Biochemist: Which surface does the binder cover on this target, the mRNA-degrading toxin of an actinomycete MazEF toxin-antitoxin module? The binder is a nanobody, and we begin with these sequences.

Target: MTKFARGQVWRADVPFNDEPAAGKYRPVVVIGISKFGNDEDGVLLVVPVTSFGDGGSPRNGDVVIDDHSQAGLKGRSWARARRLWGLSPRALDAQKGSTGTVSPEVMSAILTEVEKLF

Starting nanobody: QVQLVESGGGLVQAGGSLRLSCAASGFTSGIIVMHWYRQAPGKEREWVAAIMSKSGDTHYADSVKGRFTISRDNAKNTVYLQMNSLKPEDTAVYYCNVFVLSRGLYVGDYWGQGTQVTVSA

Modelled complex:
């Protein structure tokens, strides 16, 4: 039984401060799962999300999320696809589940931008 | 052909240090995450540490935080695990693993052969 899936949106403390107005506790999109047995072990591959209402703006490589209600986001947002990082599943222990999912079109766009890192 | 080769294991007294290496070769796809795992006799394989290949961000299992450091030499496609303050419970075969992007898929089934670490009391 798998708790996590690609496209899910969770909230997490991000380990960088590239959008100071948005703070460090932000939505993240799960784009990959490096699983090692149970759901507590491994690395979730995630990209951070920022709301337009938080006062920032997208940069080159960011992916706008216009279908924000499906993702459980209160308003129009962007994913910083090129800020891919690994998240311990245990960092999400306090949450009952994901807040929603991004559309397949948004997920495809995120993966396209992630591929450019490599 | 893809290869992961671990080295640096051995026998060490409790409180000692070892540095493990994992050399990755033959990969044509981007390596996204490099990992260390370990498996003690009679136990399930457990995750130890991870490093994101691009950002360099690191993550550790609680049992090794403060004692182990994962690092990467980007030029050599090599990942290291510096293990300090070793305890008998760190005794295990240590495995390198990589997670790659291949043809639009995230694939994490590339493993090395393992290197034995034995910590005596």
């Amino acid at each position: 039984m798998t708790k996590f899936a690609r496209g899910q949106v969770w909230r997490a403390d991000v380990p960088f401060n590239d959008e100071p107005a948005a703070g460090k506790y932000r939505p993240v999109v799960v784009i990959g799962i490096s699983k090692f047995g149970n759901d507590e072990d491994g690395v979730l591959l995630v990209v951070p999300v920022t709301s337009f209402g938080d006062g920032g703006s997208p940069r080159n490589g960011d992916v706008v999320i216009d279908d924000h209600s499906q993702a459980g986001l209160k308003g129009r947002s962007w994913a910083r696809a090129r800020r891919l990082w690994g998240l311990s599943p245990r960092a999400l222990d306090a949450q009952k589940g994901s807040t929603g999912t991004v559309s397949p079109e948004v997920m495809s766009a995120i993966l396209t931008e992630v591929e450019k890192l490599f | 052909q893809v290869q992961l080769v671990e080295s640096g294991g051995g026998l060490v007294q409790a409180g000692g240090s070892l540095r493990l290496s994992c050399a990755a070769s033959g990969f044509t796809s981007g390596i996204i995450v490099m990992h260390w795992y370990r498996q003690a006799p009679g136990k399930e394989r457990e995750w130890v540490a991870a490093i994101m290949s691009k950002s360099g961000d690191t993550h550790y299992a609680d049992s090794v935080k403060g004692r182990f450091t994962i690092s990467r030499d980007n030029a050599k496609n090599t990942v290291y695990l510096q293990m300090n303050s070793l305890k008998p419970e760190d005794t295990a075969v240590y495995y390198c693993n990589v997670f790659v992007l291949s043809r639009g898929l995230y694939v994490g089934d590339y493993w090395g052969q393992g290197t034995q670490v034995t910590v005596s009391a």

Structural biologist: The surface of interest spans several strands, their neighbouring loops and the C-terminal helix, although the starting nanobody has no reliably predicted position there. All the structures and binding effects we discuss are computed by a model, with none measured at the bench. Numbering is sequential along each chain, without an antibody scheme. Each variant is compared with the parent, the best design so far.

Biochemist: What happens with proline in place of Phe99, in the nanobody's CDR3?

Structural biologist: Predicted binding is weaker. Proline removes an aromatic ring and restricts the backbone, but neither design is placed with confidence, so I cannot point to a lost contact.

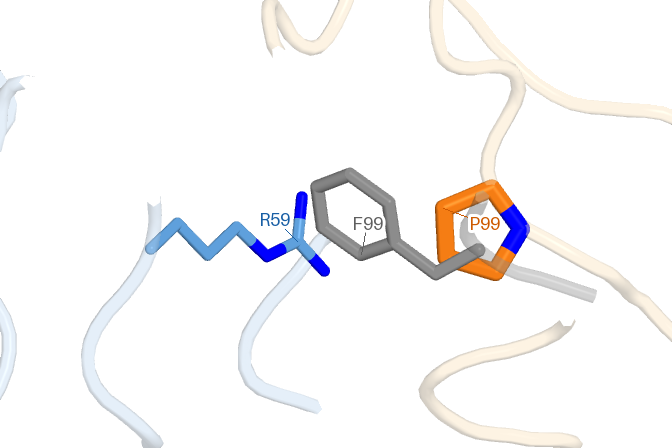
Proline in place of Phe99 near target Arg59, with the parent overlaid on the variant's pose, the old side chain gray, the new one orange and target residues blue. Dashes in these pictures mark polar contacts in a single prediction; the discussion ignores those that don't recur across predictions.

Biochemist: And tryptophan in place of Met52, in CDR2?

Structural biologist: That variant ranks lower. A rigid double ring may be harder to accommodate than flexible methionine, though both poses are too uncertain to tell.

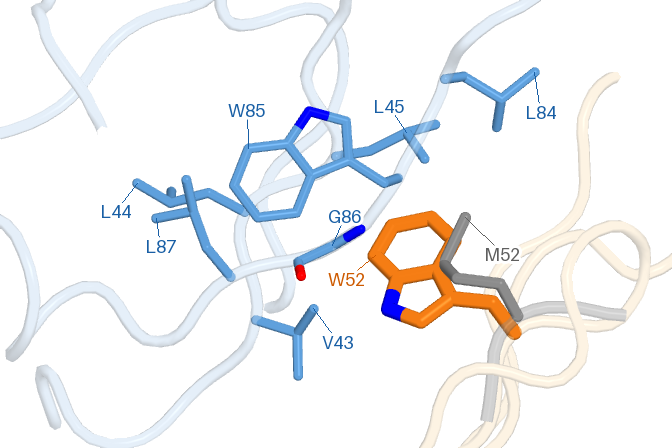
Tryptophan in place of Met52, with target Val43, Leu45 and Leu84 to Leu87.

Biochemist: How about aspartate in place of Leu101, in CDR3?

Structural biologist: It is predicted to bind worse. A greasy side chain becomes a short, charged one, with no dependable interface before or after.

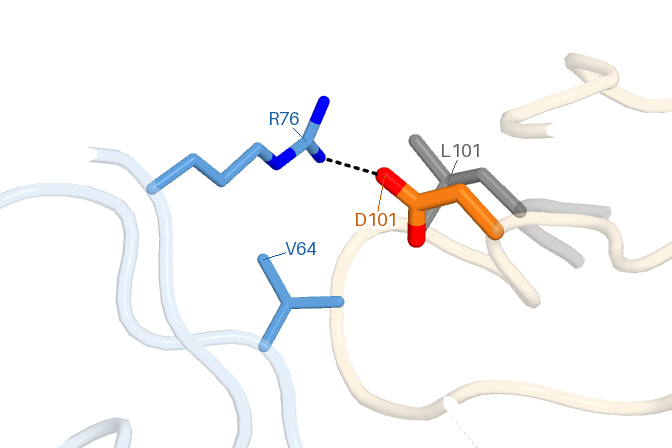
Aspartate in place of Leu101, parent overlaid, with target Val64 and Arg76.

Biochemist: What does tyrosine in place of Val33 do in CDR1?

Structural biologist: It ranks about level with the parent. The larger aromatic side chain leaves the pose unresolved, and the valine stays.

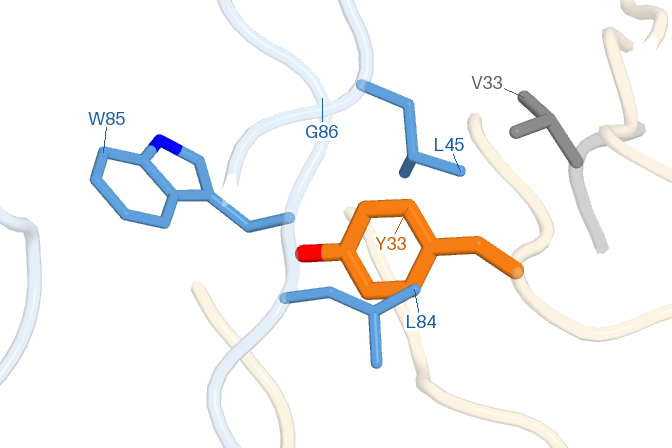
Tyrosine in place of Val33, with target Leu45, Leu84, Trp85 and Gly86.

Biochemist: Back in CDR2, what about arginine in place of Met52?

Structural biologist: Predicted binding weakens. Arginine is flexible like methionine but adds a positive charge. With tryptophan also ranking lower, this position may prefer a pliable, uncharged chain, although no trustworthy contacts show that.

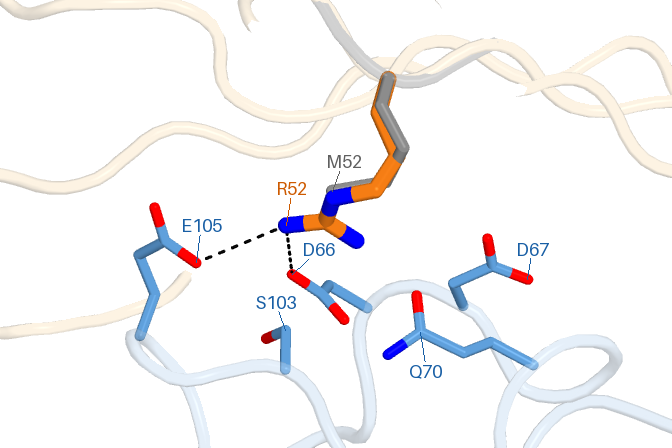
Arginine in place of Met52, parent overlaid, with target Asp66, Asp67 and Glu105.

Biochemist: And serine in place of Leu101?

Structural biologist: This ranks below the parent. Serine gives up most of leucine's nonpolar surface, and the model still cannot settle on a placement.

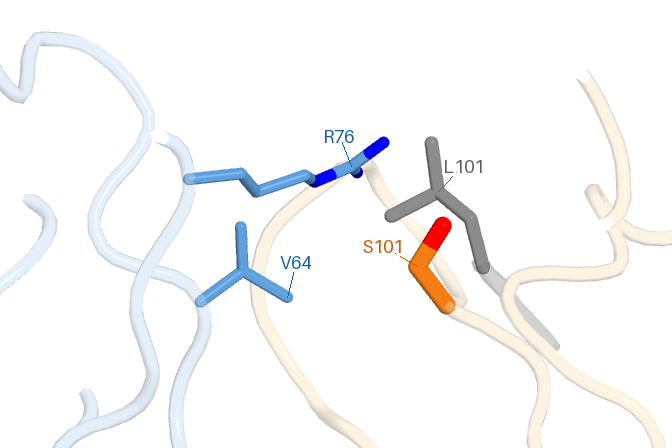
Serine in place of Leu101, parent overlaid, with target Val64 and Arg76.

Biochemist: How does threonine in place of Ile31 fare, in CDR1?

Structural biologist: The variant is predicted to bind worse. Threonine keeps the branched shape but is smaller and more polar. Without a firm pose, the cause is unclear.

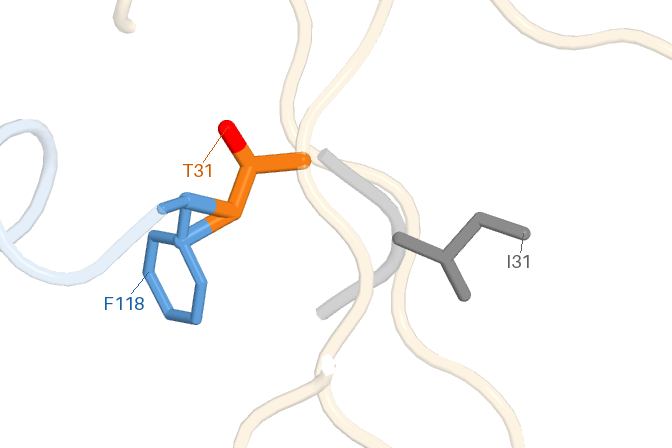
Threonine in place of Ile31, with target Phe118.

Biochemist: What about alanine in place of Val33?

Structural biologist: It ranks lower. Trimming this side chain costs something where enlarging it to tyrosine does not, so some bulk may help, but the docking remains uncertain.

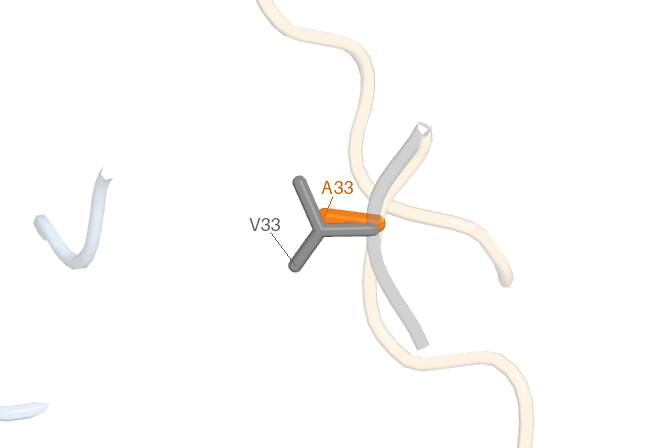
Alanine in place of Val33, parent overlaid, with no target residue close enough to draw.

Biochemist: And glutamine in place of Leu101?

Structural biologist: Predicted binding is weaker, again without a credible pose. Glutamine is much nearer leucine's size than serine is, so I suspect polarity is part of the trouble.

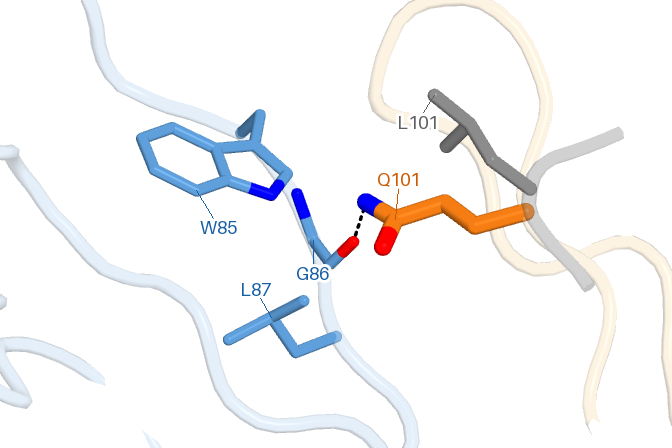
Glutamine in place of Leu101, parent overlaid, with target Trp85, Gly86 and Leu87.

Biochemist: What comes of glutamate in place of Ile31?

Structural biologist: It ranks lower. Like threonine, it makes this CDR1 position more polar, though no reliable contacts explain either result. The starting design is still the parent.

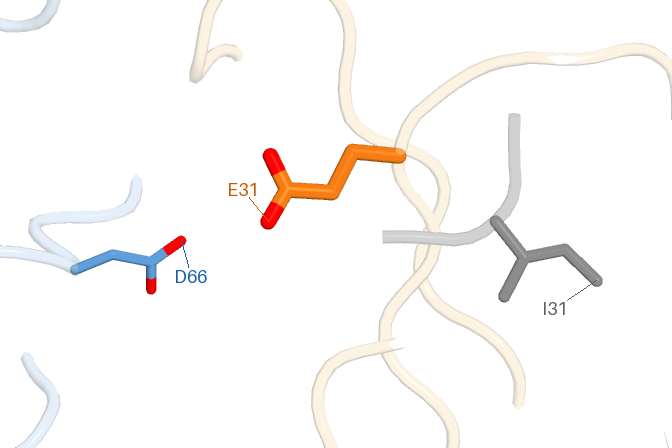
Glutamate in place of Ile31, parent overlaid, with target Asp66.

Biochemist: How about isoleucine in place of Leu101?

Structural biologist: Predicted binding is far stronger, and this becomes the parent. A confident pose appears, with Ile101 against target Leu111, Val114 and Glu115 in the C-terminal helix and Phe118 just beyond. That largely nonpolar patch would suit a hydrocarbon better than aspartate, serine or glutamine. Leucine is just as greasy, however, so I infer that shape matters too: isoleucine branches closer to the backbone, which may improve the fit or steady the loop.

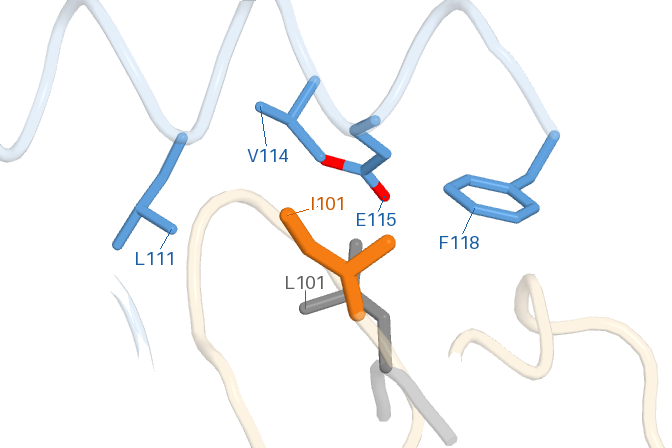
Isoleucine in place of Leu101, with target Leu111, Val114, Glu115 and Phe118.

Biochemist: On that parent, what does glutamine in place of Val33 do?

Structural biologist: It is predicted to bind far worse. The nanobody's Val33 rests against Leu45 on a target strand, and with glutamine the pose becomes unreliable. An amide is probably a poor partner for leucine. Alanine may be too small and tyrosine's ring passable, though those results come from a parent with no settled pose.

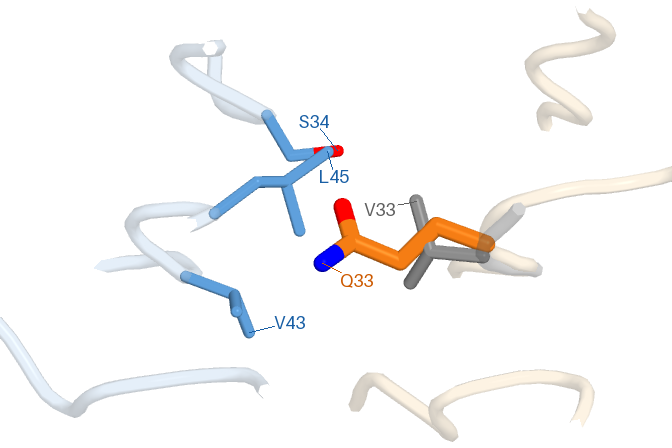
Glutamine in place of Val33, overlaid on the parent's pose, with target Ser34, Val43 and Leu45.

Biochemist: And asparagine in place of Arg103, in CDR3?

Structural biologist: That ranks higher and is carried forward. Both residues hydrogen-bond to target Glu115 through their own backbone, so the contacts do not explain the gain. Arginine forms no salt bridge here, so its charge may simply be dispensable.

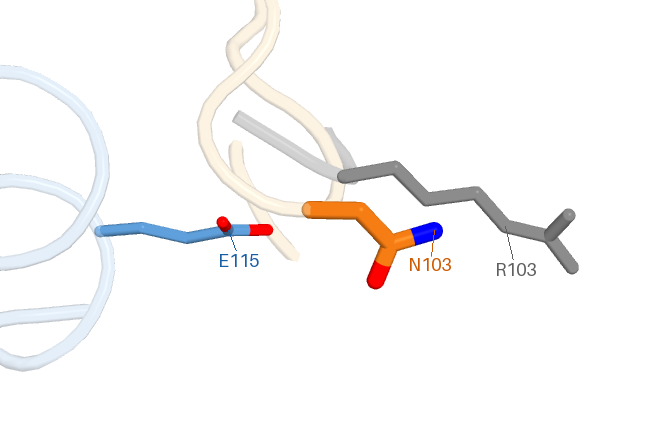
Asparagine in place of Arg103, with target Glu115.

Biochemist: What about phenylalanine in place of Ile101?

Structural biologist: Predicted binding is much weaker. Isoleucine's fit against target Leu111, Val114 and Glu115 gives way to an uncertain pose. The ring is hydrophobic but presumably too large or wrongly shaped, in keeping with leucine's poor showing.

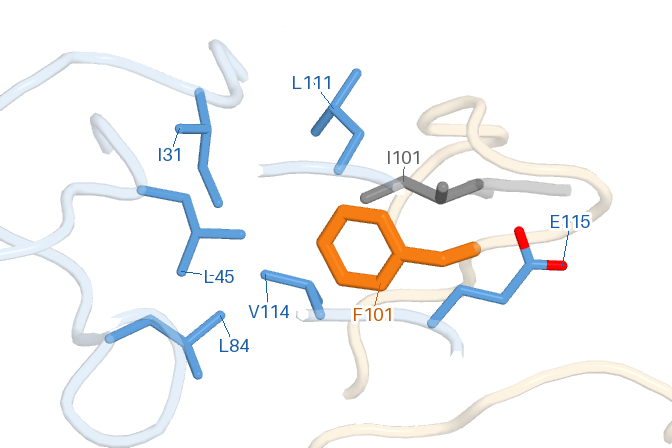
Phenylalanine in place of Ile101, with target Ile31, Leu45, Leu111, Val114 and Glu115.

Biochemist: How does tryptophan in place of Ala50 fare, in CDR2?

Structural biologist: It ranks far lower. Alanine only grazes target Val43, whereas tryptophan lies against Val43 and Gly86 and hydrogen-bonds to the backbone of Gly42. The nanobody's Tyr37 and Phe99 also pick up contacts with target Ser34. But its Met52 loses target Gly86, and its His59 loses both Val43 and Gly86. The ring seems to displace neighbours that already fit well, so new contacts need not mean a better design.

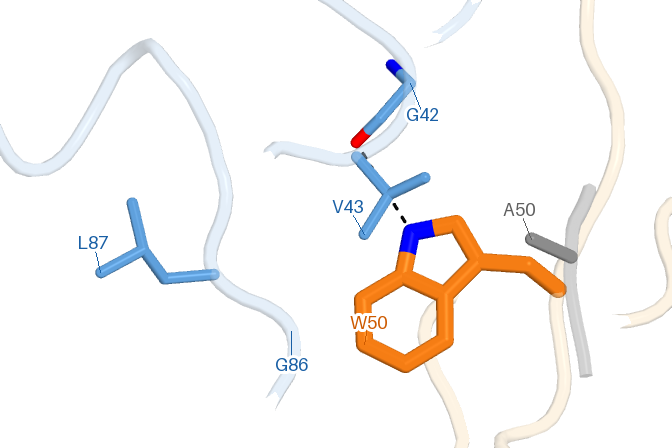
Tryptophan in place of Ala50, with target Gly42, Val43, Gly86 and Leu87.

Biochemist: And aspartate in place of Ile101?

Structural biologist: The variant is predicted to bind much worse. The packing on the target helix goes, along with any confidence in the pose. A carboxylate would likely be costly to bury beside target Leu111 and Val114, and could be repelled by Glu115.

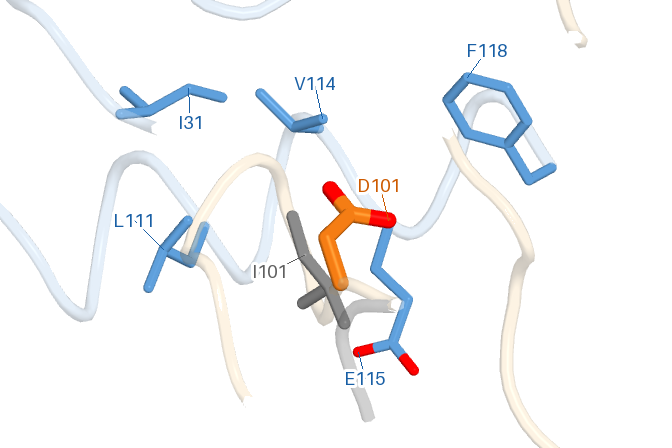
Aspartate in place of Ile101, overlaid on the parent's pose, with target Leu111, Val114, Glu115 and Phe118.

Biochemist: What happens with serine in place of Phe99?

Structural biologist: Predicted binding is stronger, making this the new parent. Phenylalanine leans on target Gly32 and Leu45, while serine has no consistent contact, so the contacts alone cannot account for it. Removing the ring may relieve crowding. Proline also removes it and ranks lower in the starting design, but it may constrain the backbone as serine does not.

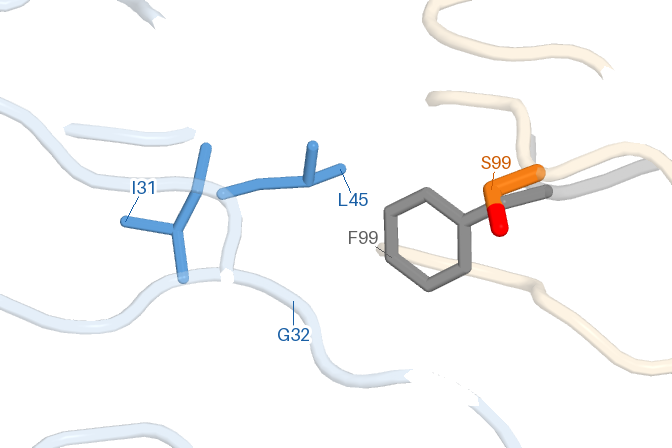
Serine in place of Phe99, with target Ile31, Gly32 and Leu45.

Biochemist: And threonine in place of Ile32, in CDR1?

Structural biologist: It ranks far below the parent. Isoleucine sits against target Phe118. Threonine touches both Phe118 and Val114, but the pose moves. The nanobody's Asp109 gains a hydrogen bond to target Ser34, while its Tyr37 loses one to the Lys35 backbone and its Trp47 leaves Asp41 and Gly42. A smaller, more polar residue apparently seats the nanobody differently, at the framework's expense.

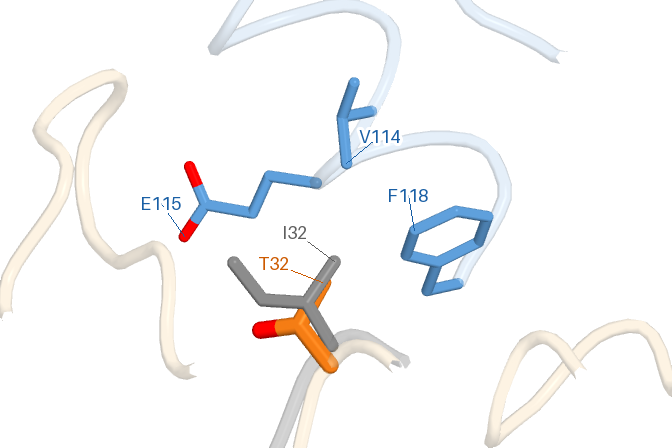
Threonine in place of Ile32, parent overlaid, with target Val114, Glu115 and Phe118.

Biochemist: Which design comes out best overall?

Structural biologist: The one with isoleucine in place of Leu101, asparagine in place of Arg103 and serine in place of Phe99, all mutations in CDR3. It is predicted to bind far better than the start, with a confidently modelled interface.

Its sequence is: QVQLVESGGGLVQAGGSLRLSCAASGFTSGIIVMHWYRQAPGKEREWVAAIMSKSGDTHYADSVKGRFTISRDNAKNTVYLQMNSLKPEDTAVYYCNVSVISNGLYVGDYWGQGTQVTVSA

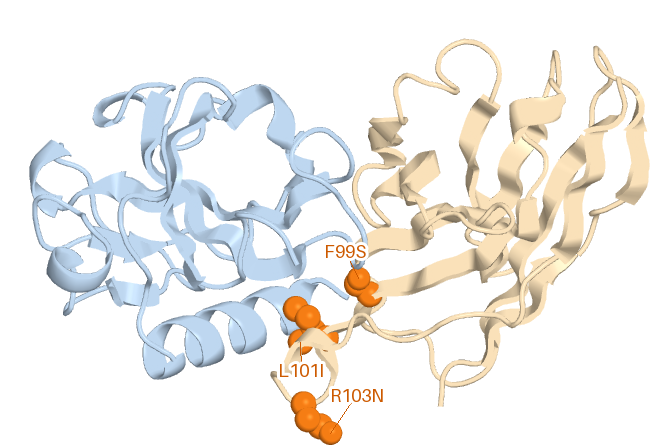
The whole final complex, with the target pale blue, the nanobody pale orange and the side chains that differ from the start as orange spheres.

Biochemist: So what does this target want from a binder?

Structural biologist: The predictions favor closely fitted nonpolar side chains at the centre. The nanobody's Ile101 meets target Leu111, Val114 and Glu115, its Ile32 meets Phe118, and its Val33 meets Leu45. Its flexible Met52 covers target Leu45 and Leu84 to Gly86, with His59 alongside on Val43 and Gly86, while Tyr106 lies against Arg6, Gly32 and Leu111.

Around that core, the nanobody's Asn103 and Gly104 make backbone hydrogen bonds to target Glu115, and Lys54 bonds to the backbone of Leu117. Its Asp62 and Asp109 form salt bridges with target Arg90 and Lys35, respectively. Framework residues Tyr37, Arg45 and Trp111 gather around target Phe36, and Trp47 covers Asp41 and Gly42. Apart from position 103, these surrounding contacts are not probed by direct mutation.

On the nanobody, the predictions favor small residues at 50 and 99, and asparagine over arginine at 103. They argue against proline at 99, tryptophan or arginine at 52, threonine or glutamate at 31, threonine at 32, and alanine or glutamine at 33. At 101 they disfavor polar residues, phenylalanine and even leucine, so the side chain there appears to need isoleucine's shape as well as its hydrophobicity.